# Single changes in a nanobody against a YdhG-like protein

The target was a YdhG-like domain-containing protein from Gammaproteobacteria.

Target sequence: MQSDIENKFDAYPADARQRLYEIRRLIFEMADELKLGVITEELKWGEASYCSKIGSPIRLDWKEKHPNQVSLFVHCQTQLMETYKELYADRLAFVGKREIQLPLSAPMPLTELRSCIAMALQYHQLKHLPLLGA

Starting nanobody, numbered sequentially along the chain: QVQLVESGGGVVQAGGSLRLSCAASGSIPPSMRLAWYRQAPGNVRRLVAAIIELFFFENYEDSVRGRFTISRDNAENTVSLQMNSLKPEDTAIYYCNVREVFGKNRDEYQSWGQGTQVTVSS

All structures and binding changes came from a model's predictions, and none was measured.

## Step 1: F57D

F57D in the binder's CDR2 was predicted to give a poorer binder than the starting sequence, our first working design. F57 had rested against target L87 and A134, whereas the aspartate variant could not be placed reliably. A charge probably suited these nonpolar neighbours badly, and F57 stayed.

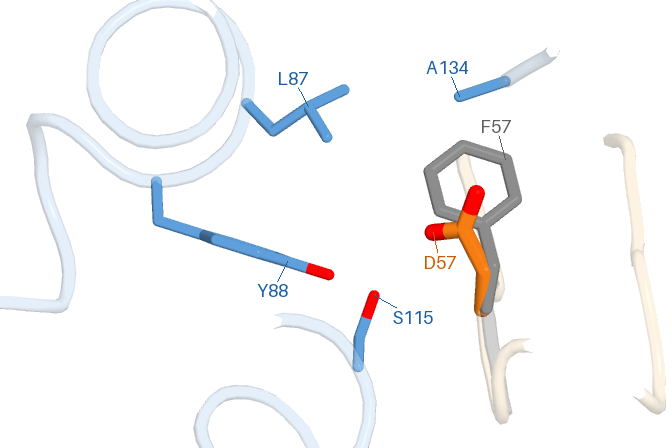
F57D overlaid on the earlier pose, with the old side chain gray, the new one orange, and target L87, Y88, S115 and A134 blue. Each close-up shows one of several predicted models, with close polar atoms joined by dashes; the text counts only contacts that most of the models share.

## Step 2: F57T

Predicted affinity after F57T stood below that of the working design. The binding pose was again uncertain. Threonine carries no charge, so losing the large ring against target L87 and A134 seemed costly in itself.

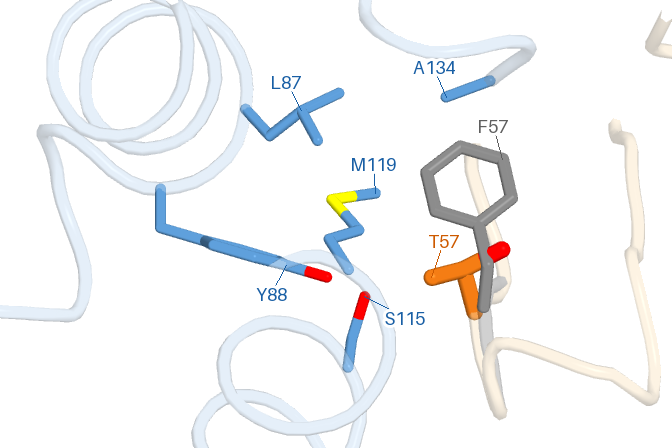
F57T overlaid on the earlier pose, near target L87, Y88 and A134.

## Step 3: F56I

Next to the working design, the CDR2 variant F56I was predicted to bind worse. F56 had spanned target M30, E33, L34 and R114, all helical residues, and no dependable pose emerged with isoleucine. Both side chains are hydrophobic, which suggested that size or shape mattered.

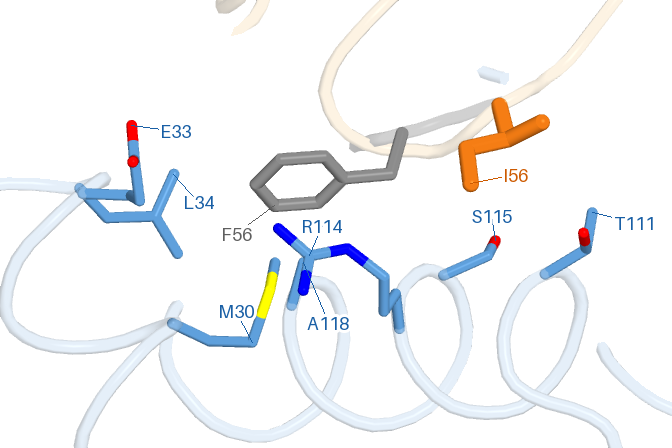
F56I beside target M30, E33, L34 and R114.

## Step 4: F102L

Upon F102L in CDR3, the complex was predicted to form far more readily, and this became the working design. F102 had leaned on target Q125 and L126, while leucine only grazed those two and L129. Meanwhile, binder F55 gained contact with target A118 and A134. Perhaps less bulk in CDR3 let CDR2 settle more closely.

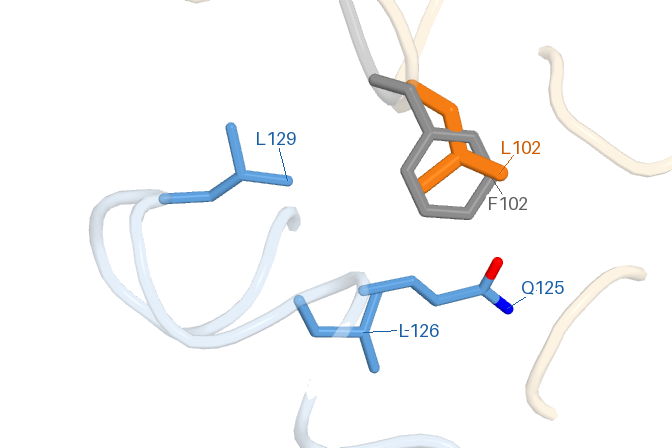
F102L beside target Q125, L126 and L129.

## Step 5: F55N

Swapped into the working design, F55N in CDR2 severely impaired predicted binding. F55 had nestled among target A118, M119, L126, G133 and A134, its backbone hydrogen-bonded to target S115. Asparagine left no trustworthy pose, plausibly because a polar amide matched this nonpolar patch poorly.

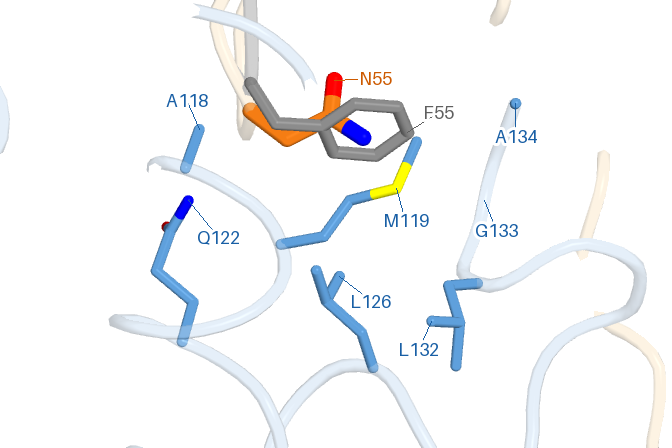
F55N among target A118, M119, L126, G133 and A134.

## Step 6: F57N

F57N was expected to make a far poorer binder than the working design. The ring's contacts with target L87 and A134 gave way to an uncertain pose. As with aspartate and threonine, a small polar group apparently could not cover that surface.

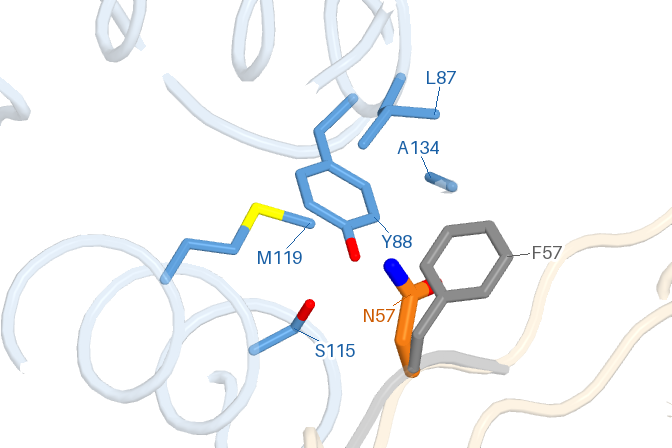
F57N overlaid on the earlier pose, near target L87, Y88 and A134.

## Step 7: R33E

Computed affinity after R33E in the binder's CDR1 fell far below that of the working design. R33 had only brushed target G133 and A134, yet the glutamate variant had no reliable placement. Such light contact explained little, although the reversed charge may have been unwelcome near the carboxyl end of the target chain.

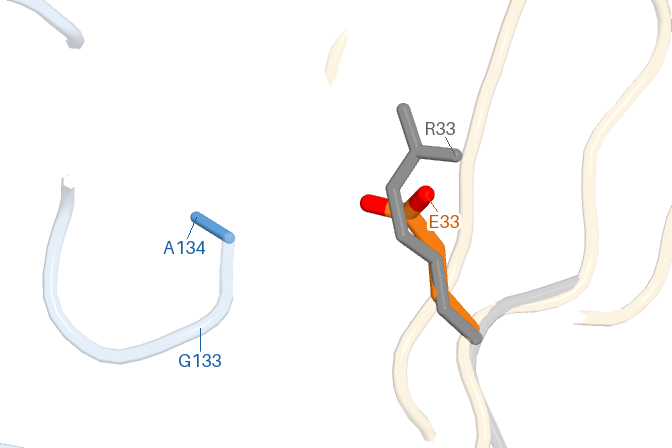
R33E overlaid on the earlier pose, near target G133 and A134.

## Step 8: F55L

Compared with the working design, the F55L variant was predicted to bind better, and it was carried forward. Leucine kept the packing against target L126 and G133, but lost that against A118, M119 and A134, along with the backbone bond to S115. Those losses did not explain the gain; a smaller hydrophobic group may simply have fitted more comfortably.

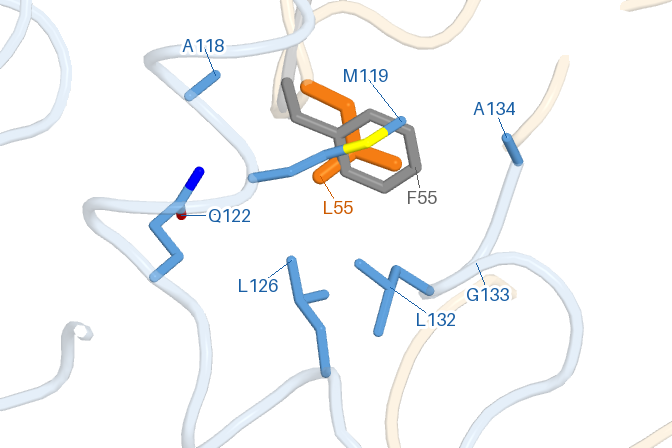
F55L among target A118, M119, L126, G133 and A134.

## Step 9: P30K

Upon P30K in CDR1, the modelled complex formed about as readily, so the change was not kept. Binder P30 had no consistent partner, while lysine hydrogen-bonded to the backbone of target E33. Binder L55 gained a backbone bond to target S115, but binder F56 lost target A118 and binder N59 lost its bond to target R91. These shifts may have cancelled out.

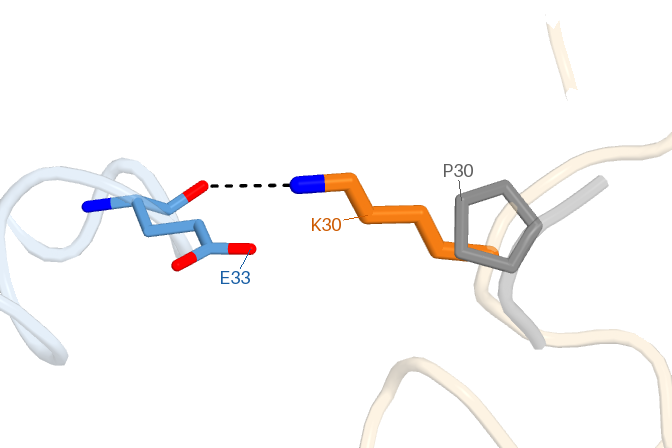
P30K beside target E33.

## Step 10: F57Y

Introduced into the working design, F57Y left predicted binding essentially unaltered, and F57 stayed. Tyrosine lay against the same target residues, L87 and A134, suggesting that the shared ring was what counted. The contacts of binder L55, F56 and N59 shifted just as they had with P30K.

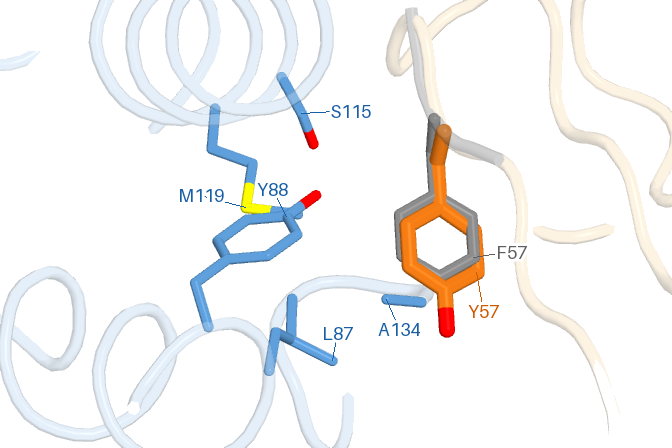
F57Y beside target L87, Y88 and A134.

## Step 11: L55P

L55P was predicted to yield a much poorer binder than the working design. Leucine had sat against target L126 and G133, and proline left the pose unresolved. With its constrained backbone and missing amide hydrogen, proline may have distorted CDR2 as well as shortening the side chain's reach.

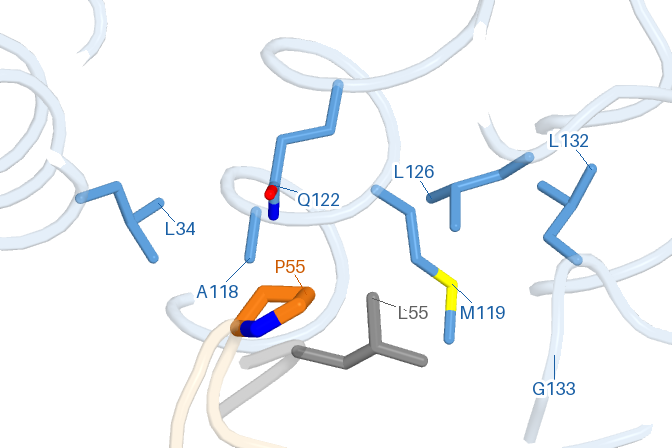
L55P overlaid on the earlier pose, near target M119, Q122, L126 and G133.

## Step 12: F56I

Expected affinity after F56I, now alongside binder L55 and L102, stood far below that of the working design. Isoleucine retained target M30, L34, R114 and A118 but lost E33, and binder L54 lost its packing against target Q122. A short, branched side chain seemingly could not seat the loop as the flat ring had.

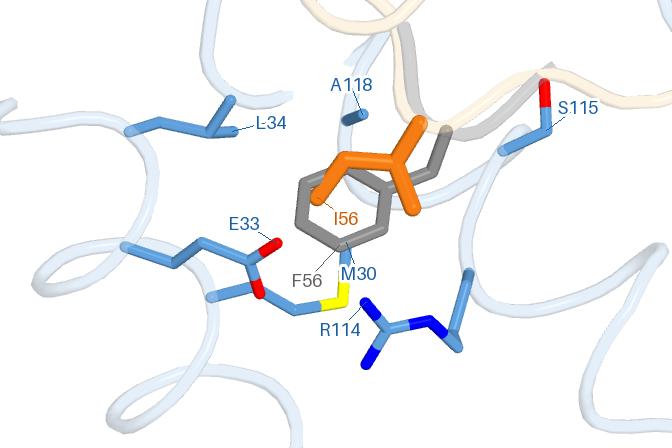
F56I beside target M30, E33, L34, R114 and A118.

## Step 13: P29T

Next to the working design, the CDR1 variant P29T bound better in the prediction and took its place. Neither proline nor threonine made lasting contact with the target, but R99 in the binder's CDR3 gained a hydrogen bond to the backbone of target G133. The benefit was presumably indirect, perhaps through a loosening of the loops.

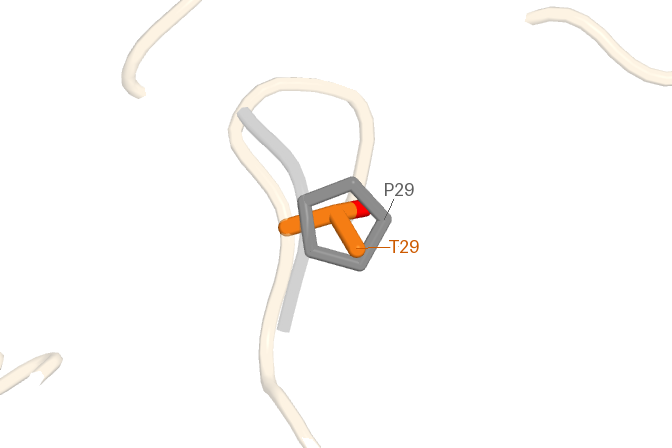
P29T, with no target residue close enough to draw.

## Step 14: F56Y

Upon F56Y, the complex was computed to form about as readily, and F56 remained. Tyrosine kept target M30, L34 and R114, lost A118, and traded packing against E33 for a hydrogen bond. Binder L55 also gained the backbone bond to target S115. The ring appeared sufficient, with no clear advantage from the hydroxyl.

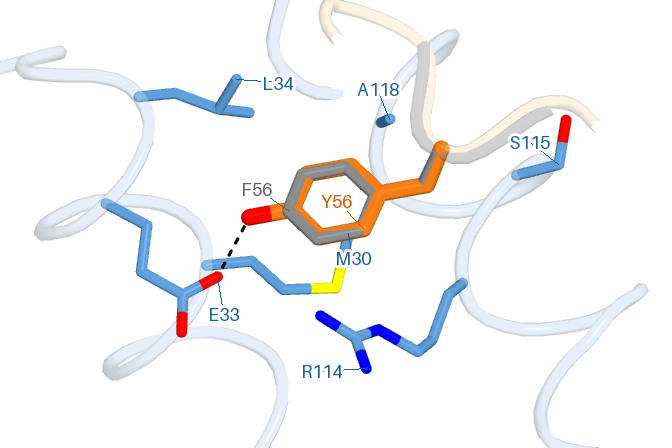
F56Y beside target M30, E33, L34 and R114.

## Step 15: F57Y

Swapped into the working design that now carried T29, F57Y made no clear difference to predicted binding and was not adopted. Tyrosine touched target S115 in addition to L87 and A134, but the extra contact apparently added little.

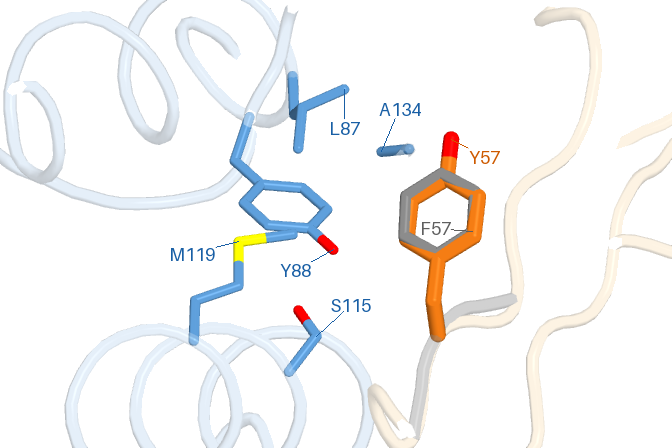
F57Y beside target L87, S115 and A134.

## Step 16: N59I

N59I in CDR2 was predicted to give a poorer binder than the working design, so N59 stayed. Asparagine had hydrogen-bonded to target R91, while isoleucine found no regular partner. Binder R65 and F56 also lost their packing against target R91 and A118, respectively. Binder L55 gained contacts with target S115 and A134, and binder D62 no longer sat near the like-charged target D90, but these apparently did not compensate.

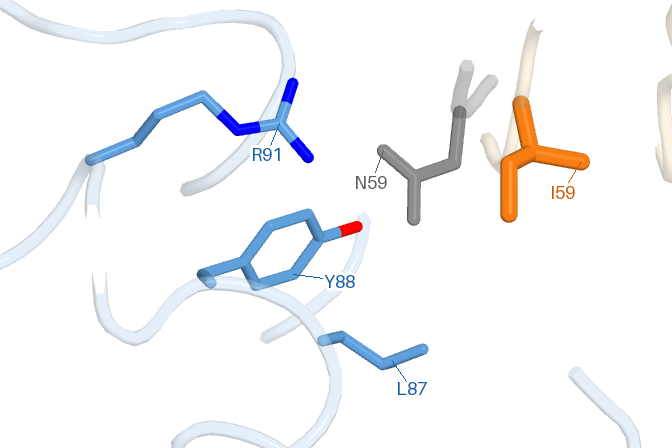
N59I beside target L87, Y88 and R91.

## The final design: P29T, F55L and F102L

The best design carried P29T, F55L and F102L. It had a confidently modelled interface and was predicted to bind far better than the starting nanobody.

Final sequence: QVQLVESGGGVVQAGGSLRLSCAASGSITPSMRLAWYRQAPGNVRRLVAAIIELLFFENYEDSVRGRFTISRDNAENTVSLQMNSLKPEDTAIYYCNVREVLGKNRDEYQSWGQGTQVTVSS

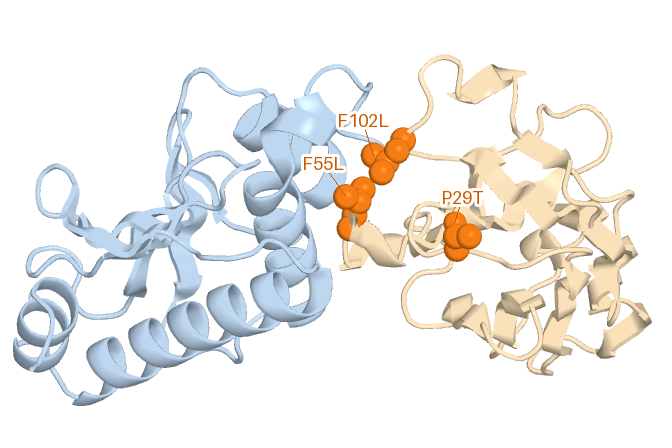
The final complex, with the target pale blue, the binder pale orange, and the side chains from P29T, F55L and F102L as orange spheres.

## What the predictions favored

The predictions favored a hydrophobic stretch of CDR2 at the heart of the interface, with binder L54 against target Q122. At binder position 55, facing target L126 and G133, leucine did better than phenylalanine. An aromatic ring, either phenylalanine or tyrosine, was preferred at binder 56, against target M30, E33, L34 and R114, and at binder 57, against target L87 and A134.

Around that core, the predictions favored binder N59 as a hydrogen-bond partner for target R91, leucine over phenylalanine at binder 102 beside target Q125, and threonine over proline at binder 29, away from direct contact.

On the binder, they argued against small polar or charged residues at 57, isoleucine at 56 or 59, asparagine or proline at 55, and glutamate in place of R33. An added contact or hydrogen bond alone was no guarantee of better predicted binding.